Q: A proline sits within a helix at this site on a putative SAM-dependent methyltransferase from Betaproteobacteria.

The target sequence is: MSAASIDKLSAFWNQRYAAEEFAYGIEPNDFLVSVTPQFVPGGSVLCLADGEGRNGVWLARQGFPVTSIDIAERGLDKASALATRNGVSIQTRHADLASCDLGIEAWDVIISIFLHLPKRVRQDLHRRCVAALRPGGLMVFEAYGTGQAGRGTGGPPEPQLLAAIEDLEQEFPGCQWLNRHVGLREVHEGRHHDGIGEVVQVLAQKPV

The starting nanobody is: EVQLVESGGGLVQAGGSLRLSCVASGIILRDELLAWYRQPPGNERDWVATIYKRYINYADSVKGRFTVSRDNAKNTLYLQMNSLEPEDTATYYCWDFSHRIWGQGTLVTVSS

Folding the sequences together gives this model.
């Protein structure tokens, strides 16, 4: 992604997080909560673009060491403040997910919740995620699906940023799919994700 | 005080069925992240099933044979176990993630 595009993306998200109010709430994503019992206890967690920290901070409260990567410094500042308010700590990293290094076999769990990227960027990111997972590690993904277009309850207006389950089937090579779902659900995750939407949910496990 | 009490274990022949119950007092189970775990003899506890709001998940080894459910009026978590196999022999525990509390366990023995 070019430097001009990175500056524009960063400015957009910093503006989204500018108010003291949490744009996406302070409660964790329900799909993430539902699959947390399957995580290795105390395993290292990487949160991709968790913004204001609702998911990463909740995972830290459950005893997981958490690193959160985001392009928006304001979001990361709010995530750190939320962690302090809850008596836990998280590591934050200001970076562009389109190009940043995620490591190799470094994480027990990688989390991507309502992160909407162009298909080619997402496919490259997911390939890097599989390499960055330890053997037996888990990828947790939820985003708005292609049927979200026009619903007005959240997600990007651009249809090419919505997730297609058939595309995702190619993005976690060699992994076992423990959960795979496309369907409508009520989403109540802050003022920008509120109402019935079509979601794609994936829990994928890298081979041991 | 908060307490979880499992019951319903026993001896059963392979292919048989049992229903386990986990009755809670001092907490309301509705909307809690709840799970069944089992500990086979001489082994560590293994995750079996989760119920959280509308979400239900099962370990691969029990899919299609076990069903988790919750009765909010009775404040009780259930595990229906069908087509039991000797490998299902274990002490079964319920767990509430918010309160970090286990029940005492109930023993299931499946004979061949």
């Amino acid at each position: 992604m070019s430097a001009a595009s990175i500056d524009k993306l960063s400015a957009f998200w910093n503006q989204r997080y500018a108010a003291e109010e949490f744009a996406y709430g302070i409660e964790p994503n329900d799909f993430l909560v539902s699959v947390t019992p399957q995580f290795v206890p105390g395993g290292s967690v990487l949160c991709l673009a968790d913004g204001e920290g609702r998911n990463g901070v909740w995972l830290a409260r459950q005893g997981f060491p958490v690193t959160s990567i985001d392009i928006a410094e304001r979001g990361l500042d709010k995530a750190s403040a939320l962690a302090t308010r809850n008596g836990v700590s998280i590591q934050t990293r200001h970076a562009d997910l389109a190009s940043c290094d995620l490591g190799i076999e470094a994480w027990d769990v990688i989390i991507s919740i309502f992160l909407h990227l162009p298909k080619r960027v997402r496919q490259d990111l997911h390939r890097r995620c599989v390499a960055a997972l330890r053997p037996g590690g888990l990828m947790v993904f939820e985003a708005y699906g292609t049927g979200q277009a026009g619903r007005g309850t959240g997600g990007p207006p651009e249809p090419q940023l919505l997730a297609a389950i058939e595309d995702l089937e190619q993005e976690f090579p060699g992994c076992q799919w423990l959960n795979r779902h496309v369907g409508l659900r009520e989403v109540h995750e802050g003022r920008h994700h509120d109402g019935i939407g079509e979601v794609v949910q994936v829990l994928a496990q890298k081979p041991v | 005080e908060v307490q979880l009490v499992e019951s319903g274990g026993g001896l059963v022949q392979a292919g048989g069925s049992l229903r386990l119950s986990c009755v809670a007092s001092g907490i309301i189970l509705r909307d809690e992240l709840l799970a069944w775990y089992r500990q086979p003899p001489g082994n560590e506890r293994d995750w079996v099933a989760t119920i959280y709001k509308r979400y239900i998940n099962y370990a691969d080894s029990v899919k299609g044979r076990f069903t988790v459910s919750r009765d909010n009026a009775k404040n009780t978590l259930y595990l229906q176990m069908n087509s039991l196999e000797p490998e299902d022999t274990a002490t079964y525990y319920c767990w509430d993630f918010s309160h970090r509390i286990w029940g005492q366990g109930t023993l299931v023995t499946v004979s061949s």

How do they meet?

A: All structures here are computed, and every effect on binding is estimated from those models rather than measured. Numbering runs sequentially along each chain, not by an antibody scheme.

In the binder's CDR2, Tyr52 hydrogen-bonds to target Asp30, and Lys53 forms a salt bridge with it. Binder Tyr55 lies against target Asp30, Phe31 and Ser34 and hydrogen-bonds to Gln201, while binder Asn57 bonds to target Asn179 and the Ser34 backbone. The proline, target Pro37, meets binder Leu33, Thr50 and Phe97.

Q: What do Y52V and F97M do to this baseline?

A: They are predicted to be damaging and are dropped. The nanobody sits differently, with its Val52 against target Val33, Pro37 and Trp58, and its Met97 over by target Gln62 and Phe64. Valine cannot keep the hydrogen bond to Asp30, which may contribute.

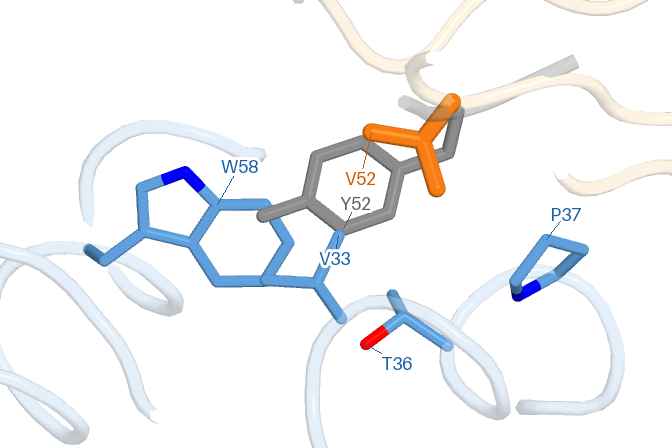
Y52V is shown near target Val33, Pro37 and Trp58, with the old binder laid onto the new pose, the old side chain gray, the new one orange and target residues blue. Here and below, any dashes link polar atoms that lie close in one sampled model; some don't hold up in repeat predictions, and the text doesn't count them.

Q: How about L33G, Y52H and F97Y?

A: The prediction is severely damaging, so the baseline stays. Histidine still bonds to target Asp30, and binder Tyr97 reaches target Trp58. However, His52 no longer covers target Ser34, and glycine gives up nearly all of leucine's packing. Hydrogen bonds to target Asn179 and Gln176 also disappear.

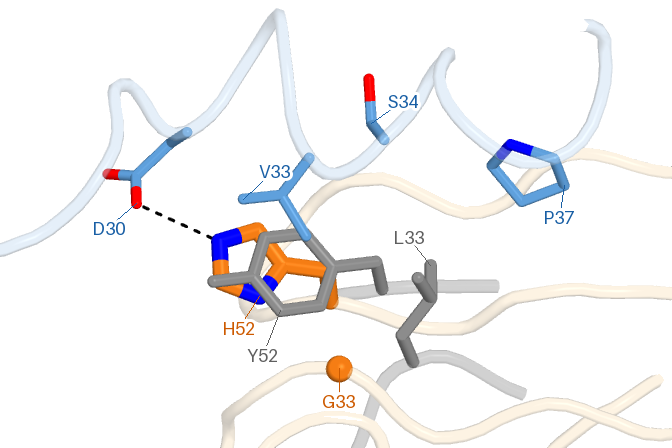
Y52H and L33G appear with target Asp30, Val33, Ser34 and Pro37.

Q: And K53R with Y55R?

A: This step is predicted to be very damaging and is discarded. Binder Arg55 takes over the salt bridge to target Asp30, while Arg53 turns to target Glu27. The nanobody shifts, losing the bond to target Gln201 and drawing its Leu33 off Pro37. The new charge pairs apparently cannot replace the original fit.

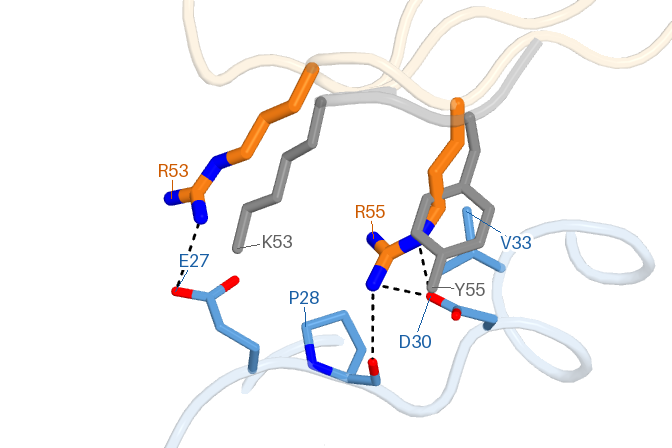
Y55R and K53R are shown with target Glu27, Pro28 and Asp30, the old binder overlaid on the new pose.

Q: What follows from Y52K, Y55R and F97L?

A: They are predicted to be severely damaging, and none is kept. No reliable binding arrangement emerges, so the new contacts are unknown. Replacing both CDR2 tyrosines with flexible, charged chains plausibly removes the broad surfaces covering target Asp30 and Ser34.

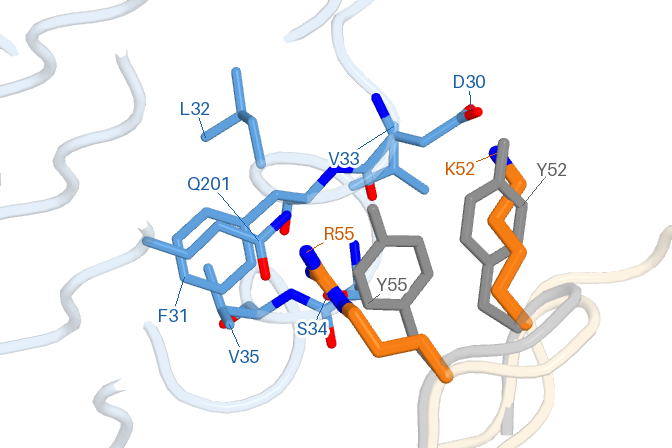
Y55R and Y52K are laid onto the earlier pose beside target Asp30, Phe31, Ser34 and Gln201.

Q: What about L33V, Y52P and R54G?

A: Highly damaging, according to the prediction, and the baseline stands. This variant cannot be placed with confidence either. Proline lacks the aromatic ring and hydroxyl that meet target Asp30 and may distort CDR2, though its effect is not isolated.

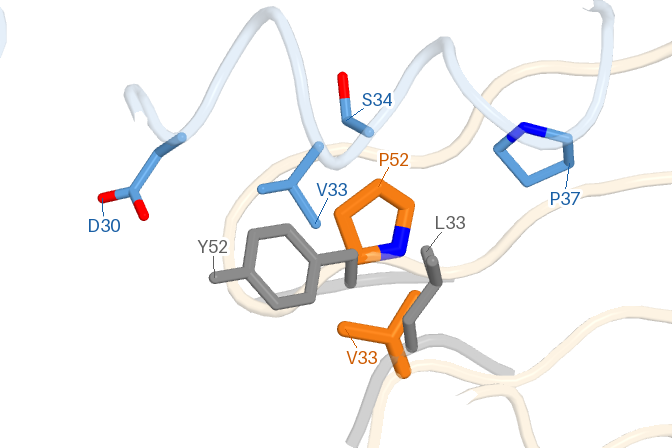
Y52P and L33V are placed on the earlier pose with target Asp30, Val33, Ser34 and Pro37.

Q: How do Y52W and K53R fare?

A: The pair is predicted to be damaging and is set aside. Tryptophan covers the same target residues as tyrosine, and arginine retains the salt bridge to target Asp30. That aspartate loses the tyrosine's hydrogen bond and the lysine's packing, suggesting that ring and charge alone are not enough.

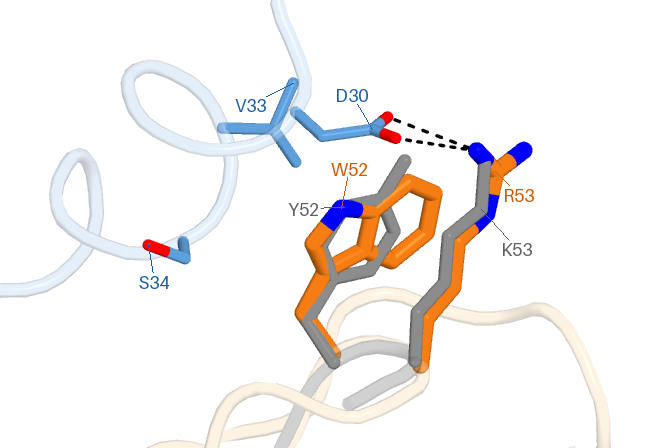
Y52W and K53R are drawn with target Asp30, Val33 and Ser34.

Q: What happens with R54S, Y55L and N57F?

A: A strongly damaging effect is predicted, so nothing carries forward. Serine removes a positive charge near target Arg185, and phenylalanine packs against target Phe31 and Val35. But the hydrogen bonds from binder positions 55 and 57 vanish, as does the one from Tyr52, probably outweighing any relief of repulsion.

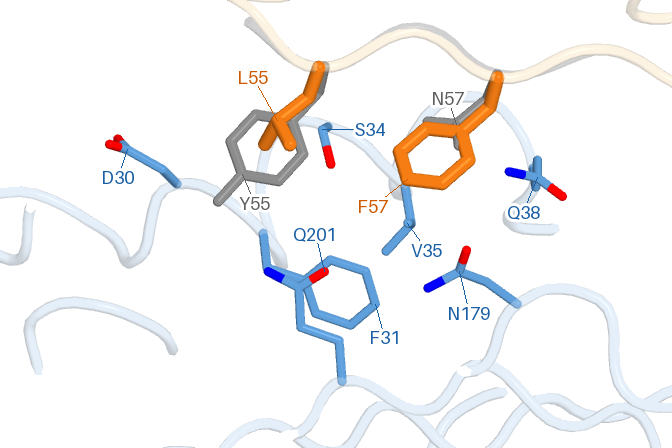
Y55L and N57F appear among target Asp30, Phe31, Ser34, Asn179 and Gln201.

Q: And I56L with R100K?

A: These are predicted to be advantageous, and both enter the baseline. Binder position 56 has no consistent target contact before or after. Binder Arg100 hydrogen-bonds to the backbone of target Arg61, whereas lysine only grazes Arg61 and Gln62. The contacts do not explain the gain.

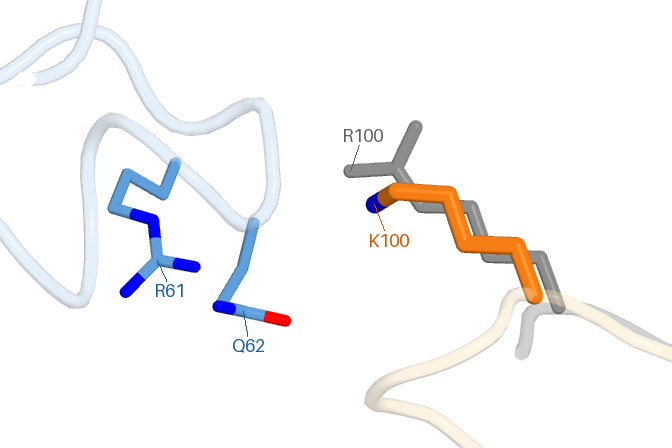
R100K is shown beside target Arg61 and Gln62.

Q: What do L29I and L33V bring?

A: Against the new baseline they are predicted to be damaging, and both are left out. Neither residue at binder position 29 steadily touches the target. Binder Leu33 now spans target Val33, Pro37 and Trp58, but the shorter valine reaches only Pro37. Gains elsewhere, including a hydrogen bond from binder Tyr37 to that proline's backbone, seem not to compensate. An indirect effect of L29I is also possible.

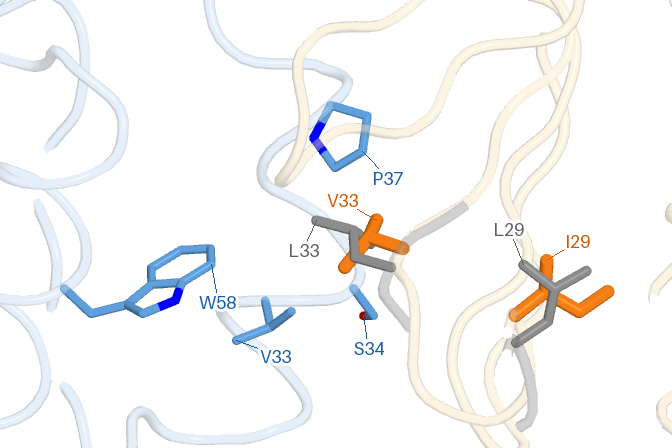
L33V and L29I are drawn with target Val33, Pro37 and Trp58.

Q: How does Y55S with N57P turn out?

A: It is predicted to be severely damaging and is not adopted. The models settle on no dependable complex. Serine is probably too short to reach target Gln201, and proline cannot reproduce asparagine's bonds to target Ser34 and Asn179.

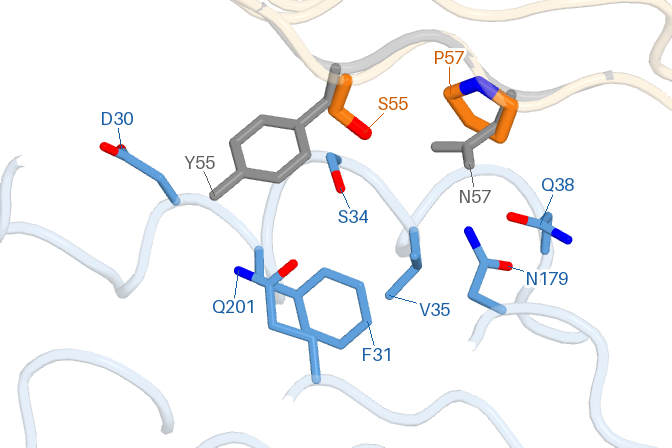
Y55S and N57P are laid onto the earlier pose near target Phe31, Ser34, Asn179 and Gln201.

Q: What of L33F, Y55W and N57F?

A: The predicted effect is very damaging, leaving the baseline unchanged. Binder Phe33 packs widely around target Pro37 and Trp58, but the nanobody shifts. Its Trp55 only brushes target Asp30, its Tyr52 leaves Asp30 for Trp58, and the bonds from positions 55 and 57 are lost. The added bulk may push CDR2 out of register.

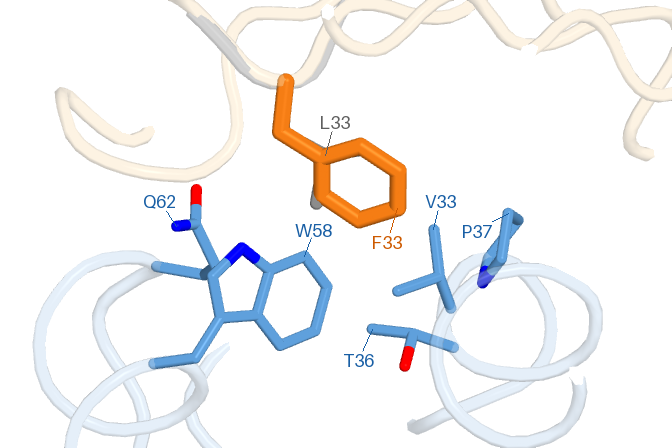
L33F is shown with target Val33, Pro37, Trp58 and Gln62, the old binder overlaid on the new pose.

Q: And L33V, W95Q and F97L?

A: This step is predicted to be advantageous and becomes the baseline. Where binder Phe97 meets only target Pro37, leucine also meets Thr36 and Trp58. Binder Val33 touches target Val33 and Pro37, and binder position 95 still has no stable contact. Binder Ala35 now packs against Pro37, while binder Tyr37 and Lys100 bond to the backbones of target Pro37 and Arg61, respectively.

Smaller side chains may let this face settle closer. Since L33V and F97L also occur in damaging steps, any benefit seems to depend on the accompanying substitutions.

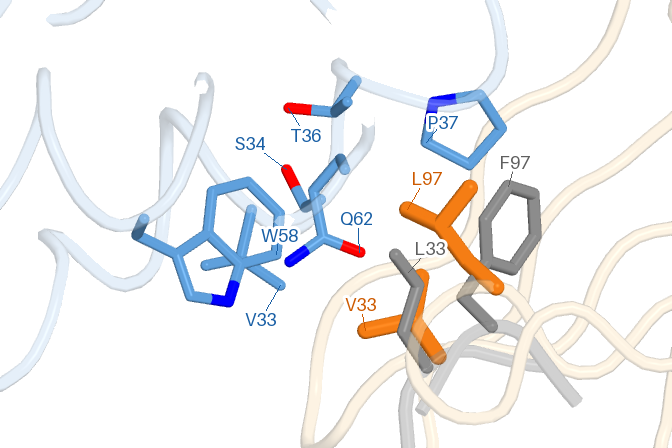
L33V and F97L appear with target Val33, Thr36, Pro37 and Trp58.

Q: What comes of Y52L and K100S?

A: They are predicted to be highly damaging and are rejected. Leucine preserves tyrosine's packing partners but cannot hydrogen-bond to target Asp30. Serine loses lysine's contacts with target Arg61 and Gln62, and binder Leu97 parts from target Trp58. Either substitution could account for much of the loss.

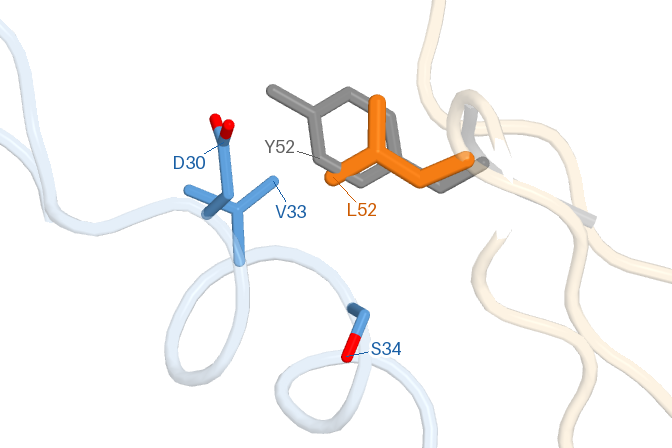
Y52L is drawn beside target Asp30, Val33 and Ser34.

Q: How about T50F, Y55F and S98R?

A: Severely damaging is the prediction, so the baseline holds. With no trustworthy placement, the reasons are tentative. Binder Phe50 may crowd target Pro37, Phe55 lacks the hydroxyl for bonding to target Gln201, and Arg98 puts a long, charged chain where serine only skims target Trp58 and Gln62.

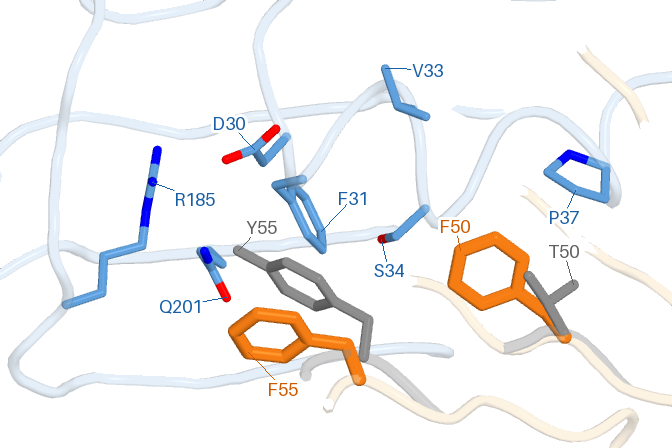
Y55F and T50F are placed on the earlier pose with target Asp30, Phe31, Pro37 and Gln201.

Q: What about N57F with Q95W?

A: This pair is predicted to be damaging and is not retained. Phenylalanine lies against target Phe31, Ser34, Val35 and Asn179 but forfeits asparagine's hydrogen bonds. The restored binder Trp95 makes no lasting contact, so those bonds are the more visible explanation, although tryptophan could act indirectly.

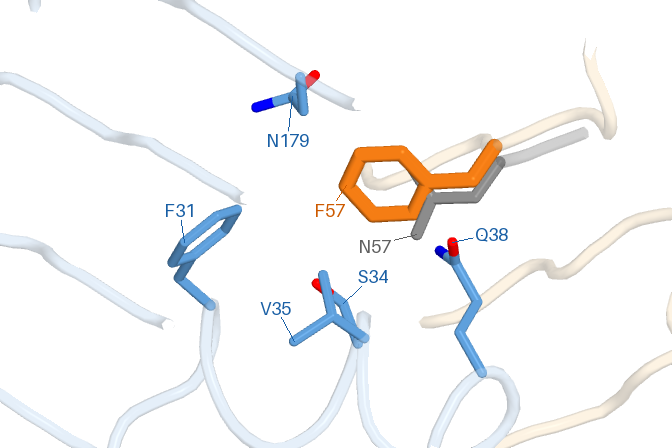
N57F is shown among target Phe31, Ser34, Val35 and Asn179.

Q: Which design is best overall?

A: The one carrying L33V, I56L, W95Q, F97L and R100K, whose predicted binding is far better than the starting nanobody's, with a confidently modelled interface.

Its sequence is: EVQLVESGGGLVQAGGSLRLSCVASGIILRDEVLAWYRQPPGNERDWVATIYKRYLNYADSVKGRFTVSRDNAKNTLYLQMNSLEPEDTATYYCQDLSHKIWGQGTLVTVSS

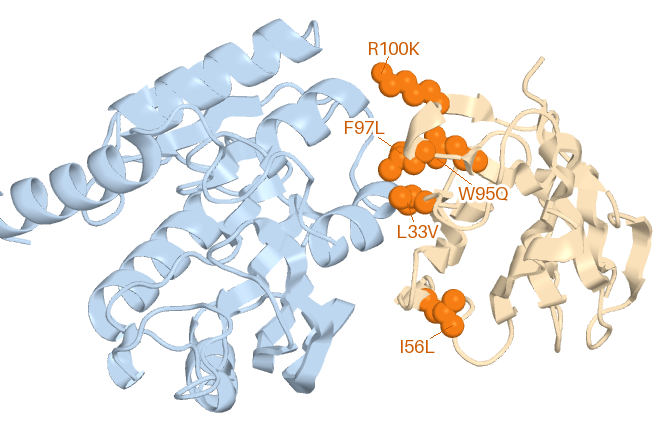
The whole final complex shows the target in pale blue and the binder in pale orange, with side chains that differ from the start as orange spheres.

Q: So what does this target want from a binder?

A: The predictions favor a CDR2 that combines packing with specific polar bonds: Tyr52 and Lys53 engaging target Asp30, Tyr55 reaching target Gln201, and Asn57 bridging target Ser34 and Asn179. Framework Asp60 adds a bond to target Gln176.

Around target Pro37 and Trp58, they favor modestly sized side chains, namely binder Val33, Ala35, Thr50 and Leu97, supported by framework Tyr37 and Trp47. Binder Lys100 reaches the target Arg61 backbone, while Leu56 and Gln95 accompany the gains without steady contacts.

They disfavor trading CDR2's hydrogen bonds for hydrophobic contact alone, or replacing its tyrosines with positive charges. Every step that alters binder position 52, 53, 55 or 57 is predicted to be damaging, though always with several substitutions at once. The favored approach is to preserve that network and adjust the fit around the target's proline.